# Side-chain substitutions in a nanobody against CopZ

The target was the bacterial copper chaperone CopZ: MATATSMTFTVQGLHCTGCADTLGSALRNLDGVIRARVDYETGQMEVRFDPDRVSEDDVRERIRASGFEPD

The starting nanobody, numbered sequentially along its chain, was: QVQLQESGGGLVQAGGSLRLSCAASGSISNIIAMGWYRQAPGKQRELVAAIFSGGDTIYANSVKGRFTISRDNAANTVYLQMNSLKPEDTAVYYCNVLIRASPYSSDEYWGQGTQVTVSS

Folding the sequences together gives this model.
Amino acid sequence: MATATSMTFTVQGLHCTGCADTLGSALRNLDGVIRARVDYETGQMEVRFDPDRVSEDDVRERIRASGFEPD
Amino acid sequence: QVQLQESGGGLVQAGGSLRLSCAASGSISNIIAMGWYRQAPGKQRELVAAIFSGGDTIYANSVKGRFTISRDNAANTVYLQMNSLKPEDTAVYYCNVLIRASPYSSDEYWGQGTQVTVSS
């Protein structure tokens, strides 16, 4: 059974496809993240994750470590 | 005003190794990440590996355990060590640099590309 949680973040500073690809990949490389989609035109990022393995705060910290600022 | 110079591509047998280099020059400040993308004929460009300014690395699943990205901070040069190469790794490999232009914007720069061909 899936226990996943989905959340959407608004991320400042996304203005290029390479930026979106890199951020999306950084999230997908975080253990417990199932899916990450990034729309650089709107700055919206959808993350689906297993809350038993990774927290909302862990996701936010990974976004910051990737050089971007989440809401 | 960043220029990227890639080198190290070529023809190699399956199971072999290659090391790509990308030297960045010009107005280099506020680097977010340096990395490698690849594009095979008829396919979309994909991220292969990236290294962030803080030292963290990421890899595409298809290359984990075979490729290693590293950076020489003093030379603003990023390297991709490619081991256990497979024919499906055949592509043009592009160096990419992401730079923070302001708190609200970022810029990207691309190299010209270097061909990697892996024969069976």
């Amino acid at each position: 059974m899936a226990t996943a949680t989905s959340m959407t973040f608004t991320v400042q500073g996304l203005h290029c496809t390479g930026c979106a690809d890199t951020l999306g990949s950084a999230l997908r490389n975080l253990d417990g993240v199932i899916r990450a989609r990034v729309d650089y035109e709107t700055g919206q990022m959808e993350v689906r994750f297993d809350p038993d393995r990774v927290s909302e705060d862990d996701v936010r910290e990974r976004i910051r470590a990737s050089g971007f600022e989440p809401d | 005003q960043v220029q990227l110079q890639e080198s190290g591509g070529g023809l190699v047998q399956a199971g072999g190794s290659l090391r790509l280099s990308c030297a960045a020059s010009g107005s280099i400040s506020n680097i977010i990440a340096m990395g490698w993308y690849r594009q095979a004929p008829g396919k979309q460009r994909e991220l292969v590996a990236a290294i962030f300014s803080g030292g963290d690395t990421i890899y595409a699943n298809s290359v984990k355990g075979r490729f290693t990205i590293s950076r020489d901070n003093a030379a603003n040069t990023v390297y991709l060590q490619m081991n256990s190469l497979k024919p499906e790794d055949t592509a043009v490999y592009y160096c990419n640099v992401l730079i923070r232009a302001s708190p609200y914007s970022s810029d990207e720069y691309w190299g010209q590309g270097t061909q990697v061909t892996v024969s069976s």

All structures and binding outcomes here were predicted by computation, with no affinity measurements behind them.

## 1. F52L and E108G

With F52L in CDR2 and E108G in CDR3, predicted binding was reduced relative to the starting design, the first baseline. The binder's F52 had rested against target T22, A26 and S66, while its E108 lay against target C16 and hydrogen-bonded to the G18 backbone. Leucine is less bulky than phenylalanine, and glycine has no side chain to bond with. The candidate had no reliable modelled pose, so either loss could have mattered.

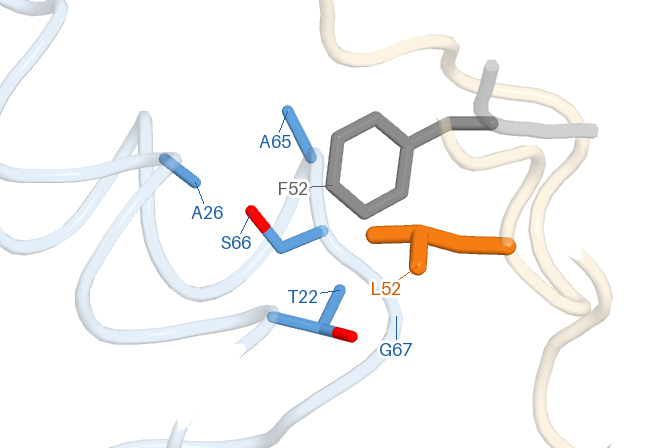
F52L near target T22, A26 and S66, with the old side chain gray, the new one orange and target residues blue. Only one of the repeated predictions is pictured each time, with dashes for its possible hydrogen bonds; the text follows the consensus of the predictions, so the two can differ.

## 2. I32V and S106A

Combining I32V in CDR1 with S106A in CDR3 was inferior by the score. Binder I32 had touched target F68, and binder S106 had hydrogen-bonded to the target's G13 backbone. Valine shortens the first side chain and alanine removes the hydroxyl of the second. Both changes were plausibly costly, though no dependable complex emerged to show it.

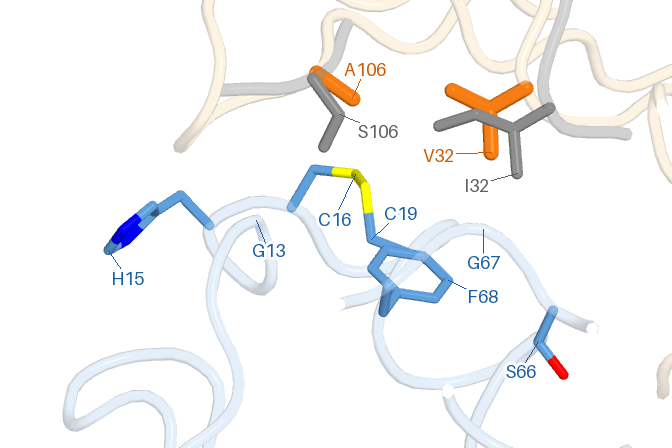
S106A and I32V with target G13, H15 and F68.

## 3. F52W and L98V

Predicted binding was also reduced by F52W with L98V. In CDR3, L98 had packed against the target helix at G18, C19 and T22. Valine may have been too short to reach this surface, or tryptophan too large for the space around F52. The pose was too uncertain to tell.

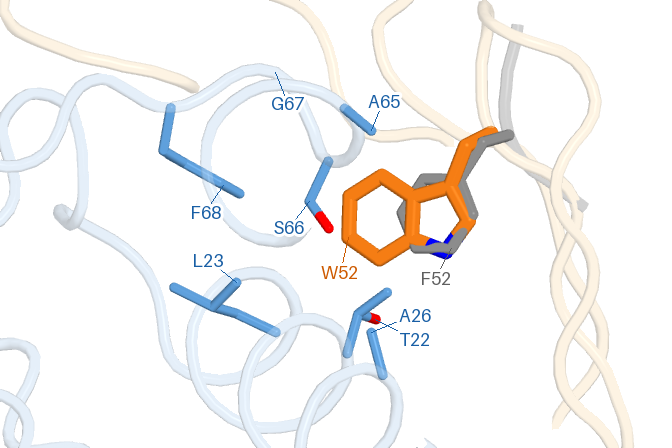
F52W beside target T22, A26 and S66.

## 4. Y104S and E108V

Two CDR3 substitutions, Y104S and E108V, gave a candidate inferior by the score. Y104 had leaned on target Q12, and its backbone had hydrogen-bonded to target H15. Serine keeps that backbone but loses the ring, while valine cannot replace glutamate's bond to target G18. No trustworthy pose was obtained.

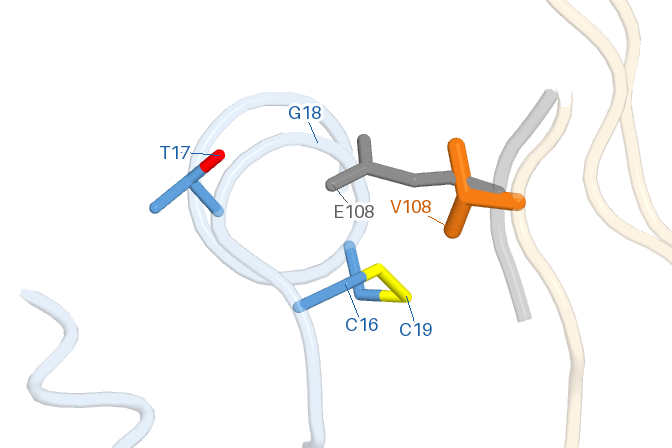
E108V, laid onto the earlier design's pose, near target C16 through C19.

## 5. F52Y and Y59S

The CDR2 pair F52Y and Y59S reduced predicted binding. Tyrosine added a hydroxyl to a ring that had packed among target T22, A26 and S66, and burying an unpaired hydroxyl can be costly. Binder Y59 had bonded to target N29 through its backbone, so any effect of serine may have been indirect. The complex could not be modelled with confidence.

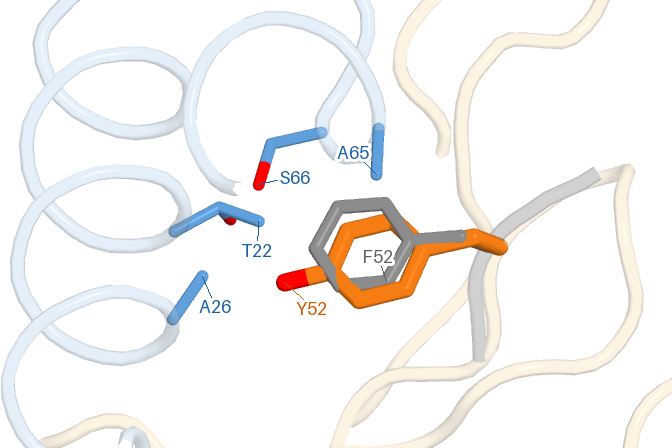
F52Y, laid onto the earlier design's pose, with target T22, A26, A65 and S66.

## 6. Y59H and E108A

The candidate carrying Y59H and E108A was inferior by the score, so the starting design remained the baseline. Histidine could in principle keep the backbone bond to target N29, but alanine lacks the carboxylate that had engaged target G18. That offered a possible explanation, unconfirmed because the pose was again unreliable.

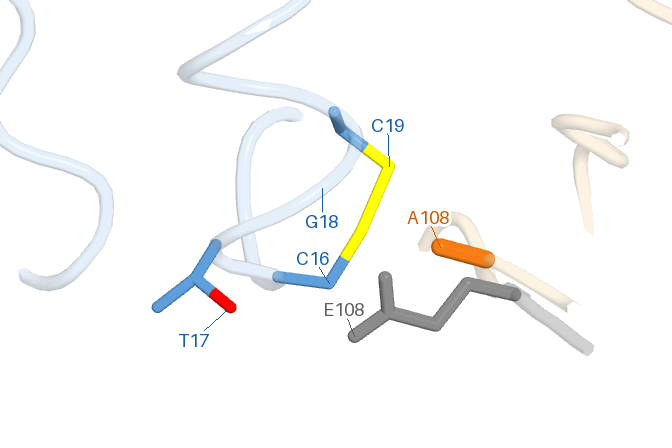
E108A next to target C16, T17 and G18.

## 7. I58T and Y104F

With I58T in CDR2 and Y104F in CDR3, predicted binding was improved, and this candidate became the baseline. I58 had packed against target S25, A26 and N29. Threonine still touched S25 and A26, and added hydrogen bonds to their backbones and to the S25 and N29 side chains. F104 only grazed target Q12, G13 and H15.

Elsewhere, binder D56 formed a salt bridge with target R62, which also bonded to the backbone of binder T57. Framework Y37 traded its hydrogen bond to target G18 for one to D21. The new polar contacts may have helped, but neither substitution was tested alone.

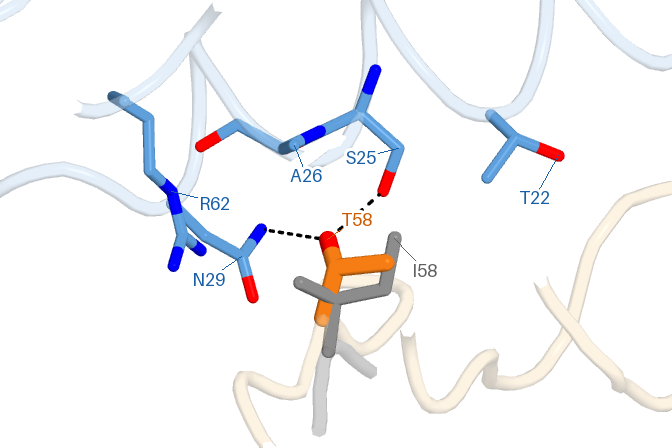
I58T among target S25, A26, N29 and R62.

## 8. A101L and S106Y

Adding A101L and S106Y in CDR3 proved superior by the score, and both were carried forward. Position 101 made no stable target contact before or after. Where S106 had bonded to the target's G13 backbone, tyrosine packed against V11, G13 and F68 and hydrogen-bonded to the E69 backbone. A broad ring with a polar tip seemed well suited to spanning these two target loops, although L101 may have contributed indirectly.

Binder I32 also gained contact with target G67, and Y37 bonded to target G18 and T22 in place of D21. The bonds from binder D56 and T57 to target R62 disappeared.

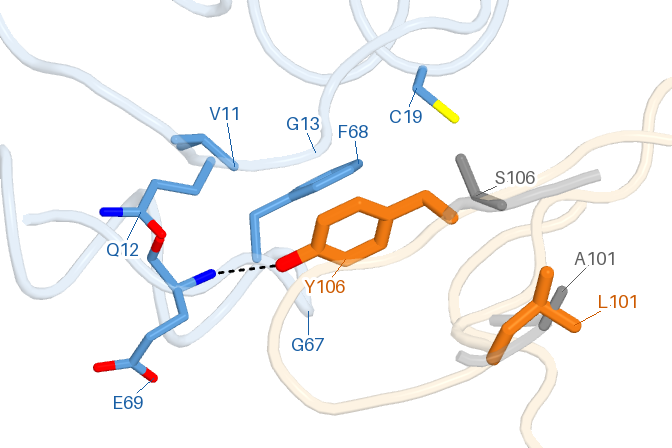
S106Y and A101L with target V11, G13, F68 and E69.

## 9. A50S and Y106F

Predicted binding was greatly reduced by A50S in CDR2 together with Y106F. Position 50 merely brushed target T22 as either residue. F106 packed against target G13, C19 and F68, but lost V11 and, lacking a hydroxyl, the bond to E69. Binder I32 lost target G67, and Y37 again exchanged its G18 and T22 bonds for one to D21. The tyrosine hydroxyl may have anchored CDR3, though A50S could share the blame.

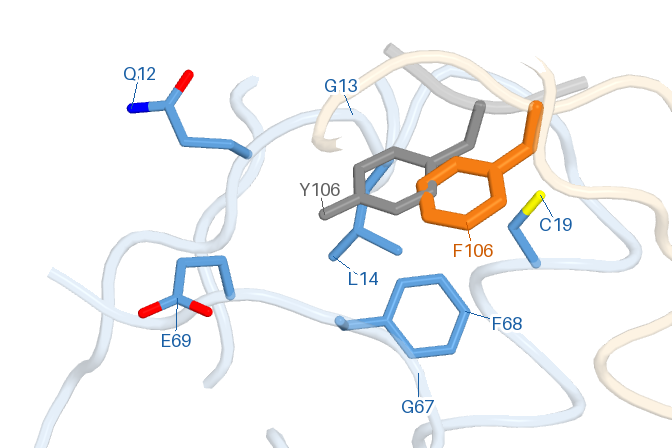
Y106F near target G13, C19, F68 and E69.

## 10. S53R and T58I

In CDR2, S53R with the reversion T58I improved predicted binding and gave a new baseline. Position 53 had no lasting target contact as serine or arginine. Isoleucine gave up threonine's hydrogen bonds to target S25 and N29 and restored packing across S25, A26 and N29. This helix face evidently accepted a nonpolar partner, so threonine was not essential. The contacts did not reveal which substitution produced the gain.

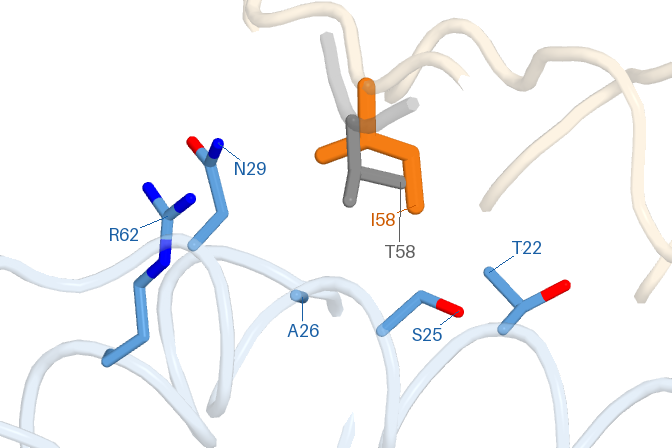
T58I against target S25, A26 and N29.

## 11. R100H and Y106E

The CDR3 pair R100H and Y106E was far inferior by the score. In the baseline, R100 formed a salt bridge with target E69, which the shorter, mostly neutral histidine would struggle to keep. Glutamate at 106 removed the ring and could have brought a repelling charge near that same E69. These remained inferences, as no credible pose was found.

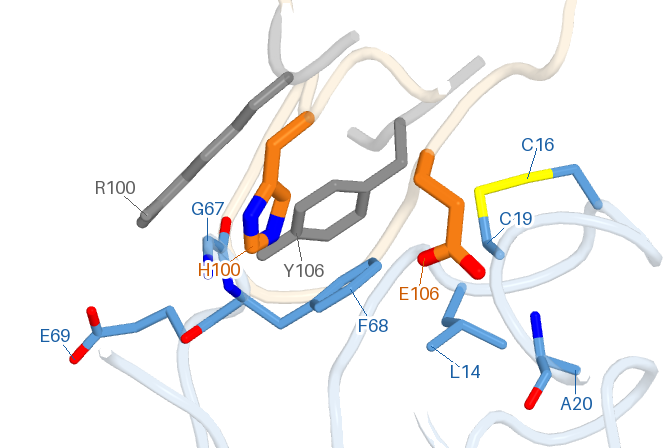
Y106E and R100H, laid onto the earlier design's pose, near target F68 and E69.

## 12. I32P and E108G

I32P with E108G sharply reduced predicted binding and left the pose unresolved. I32 had covered target G67 and F68, and proline could have distorted CDR1. E108 had touched target C16 and bonded to the backbones of T17 and G18. A carboxylate suits the exposed backbone NH groups at the start of a helix, an interaction glycine cannot supply.

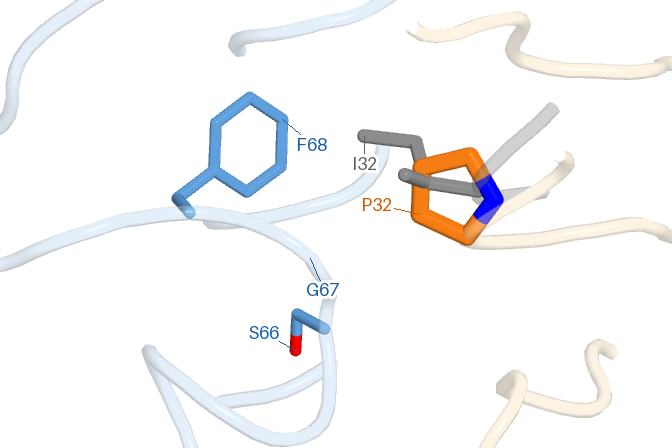
I32P beside target S66, G67 and F68.

## 13. F104I and E108Y

By the score, F104I with E108Y was far inferior, and the nanobody adopted a different pose. F104 had packed against target Q12, whereas isoleucine found no consistent contact. Y108 lay against target R64 and bonded to its backbone, away from glutamate's former site. The new bond evidently did not compensate for abandoning the earlier arrangement.

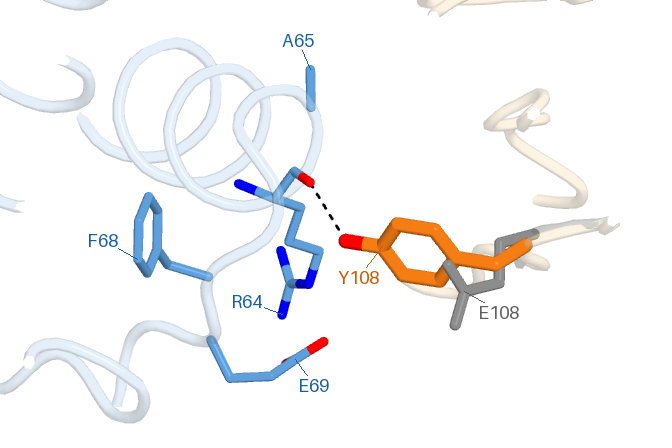
E108Y, with the old binder laid onto the new pose, near target R64, A65 and F68.

## 14. S105E and Y106S

A large reduction in predicted binding followed S105E and Y106S in CDR3. S105 had only skimmed target Q12 and G13, and glutamate added bulk and charge there. Restoring serine at 106 removed the ring that had spanned target V11, G13 and F68. That loss was a plausible cause, but there was no reliable pose to check.

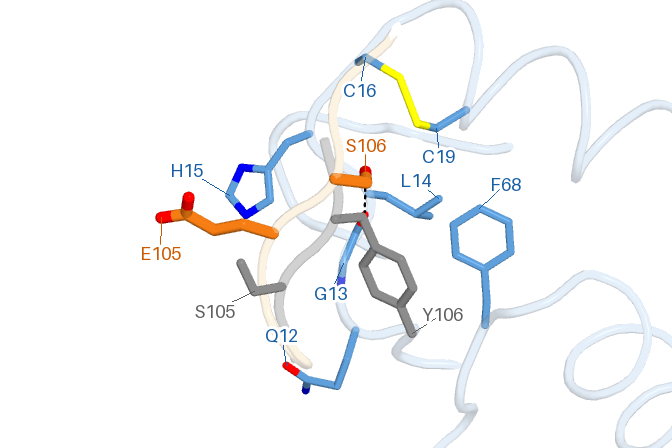
Y106S and S105E with target Q12, G13 and F68.

## 15. I32A and F104S

Introducing I32A and F104S made the candidate far inferior by the score. The original side chains had packed against target G67 and F68, and against Q12, respectively. Neither smaller replacement held a target contact, and the pose changed, suggesting that one or both bulky residues had helped orient the binder.

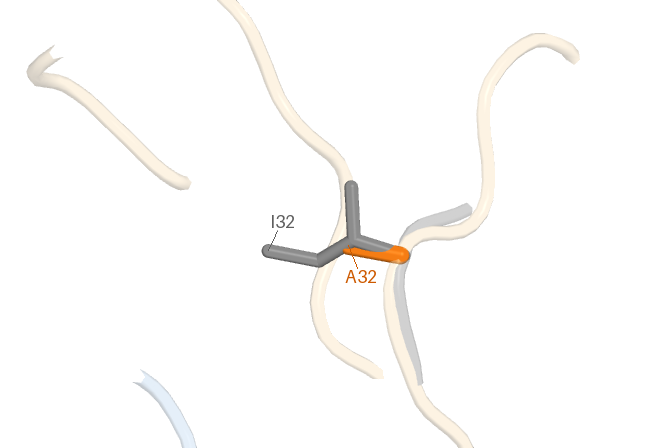
I32A, with the old binder laid onto the new pose and no target residue close enough to be drawn.

## 16. F104L and Y106N

Predicted binding was strongly reduced when F104L and Y106N removed two CDR3 rings. Leucine is hydrophobic but offers no flat face to target Q12. Asparagine can hydrogen-bond, yet was probably too short to both cover target F68 and reach E69. The modelling gave no convincing pose.

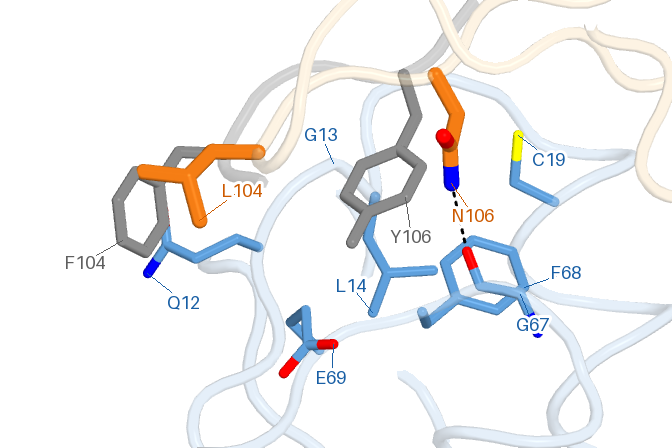
Y106N and F104L near target Q12, G13, F68 and E69.

## 17. I58V and L98H

The combination of I58V and L98H was far inferior by the score. Valine kept target S25 and A26 but no longer reached N29. Histidine retained leucine's packing on target G18, C19 and T22 and added bonds to the G18 and C19 backbones, while binder P103 gained contact with target E69. These gains did not explain the outcome. Burying a polar ring may have cost more than its bonds returned, or the shorter valine may have mattered.

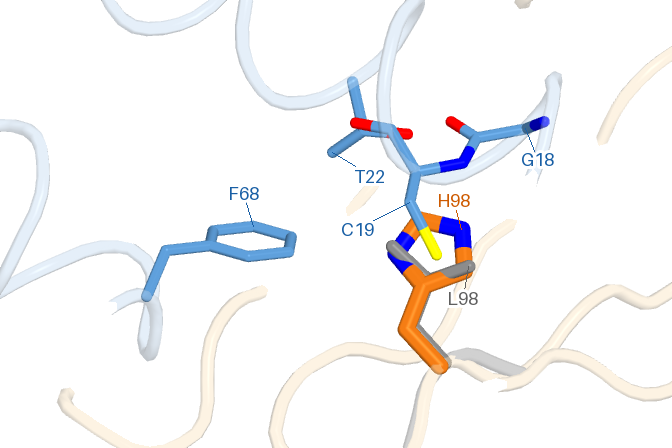
L98H against target G18, C19 and T22.

## What the predictions favored

The best design was candidate 10, which carried S53R, A101L, Y104F and S106Y. It was far superior to the start by the score, with a moderately confident predicted interface.

Its sequence was: QVQLQESGGGLVQAGGSLRLSCAASGSISNIIAMGWYRQAPGKQRELVAAIFRGGDTIYANSVKGRFTISRDNAANTVYLQMNSLKPEDTAVYYCNVLIRLSPFSYDEYWGQGTQVTVSS

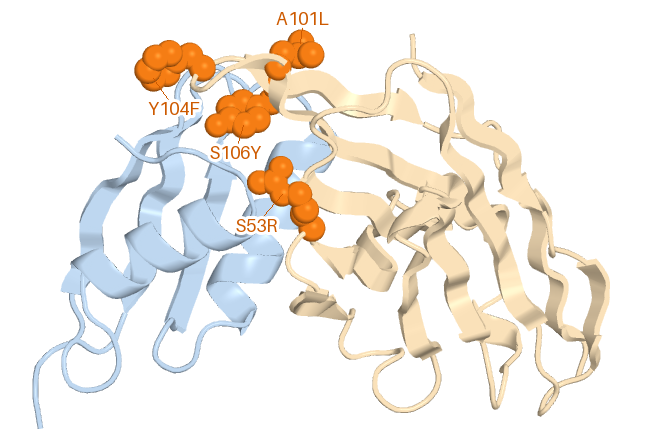
The final complex, with CopZ pale blue, the nanobody pale orange and side chains that differ from the start as orange spheres.

Because substitutions came in pairs, each positional preference remained an inference. Along the target helix from G18 to N29, the predictions favored hydrophobic packing by binder L98, F52 and I58, with threonine also accepted at 58. At the start of that helix they favored polar partners: E108 for the T17 and G18 backbones, framework Y37 for G18 and T22, and framework R45 for T17.

Across the target's loops, they favored I32 against G67 and F68, an aromatic residue at 104 against Q12, and R100 paired with E69. Tyrosine suited position 106, where it combined packing on V11, G13 and F68 with a bond to the E69 backbone.

The changes to avoid, by these predictions, were shrinking the packing residues, replacing F52 or E108, making position 98 polar, and removing the ring or hydroxyl of Y106. Extra hydrogen bonds alone were no guarantee of improved predicted binding.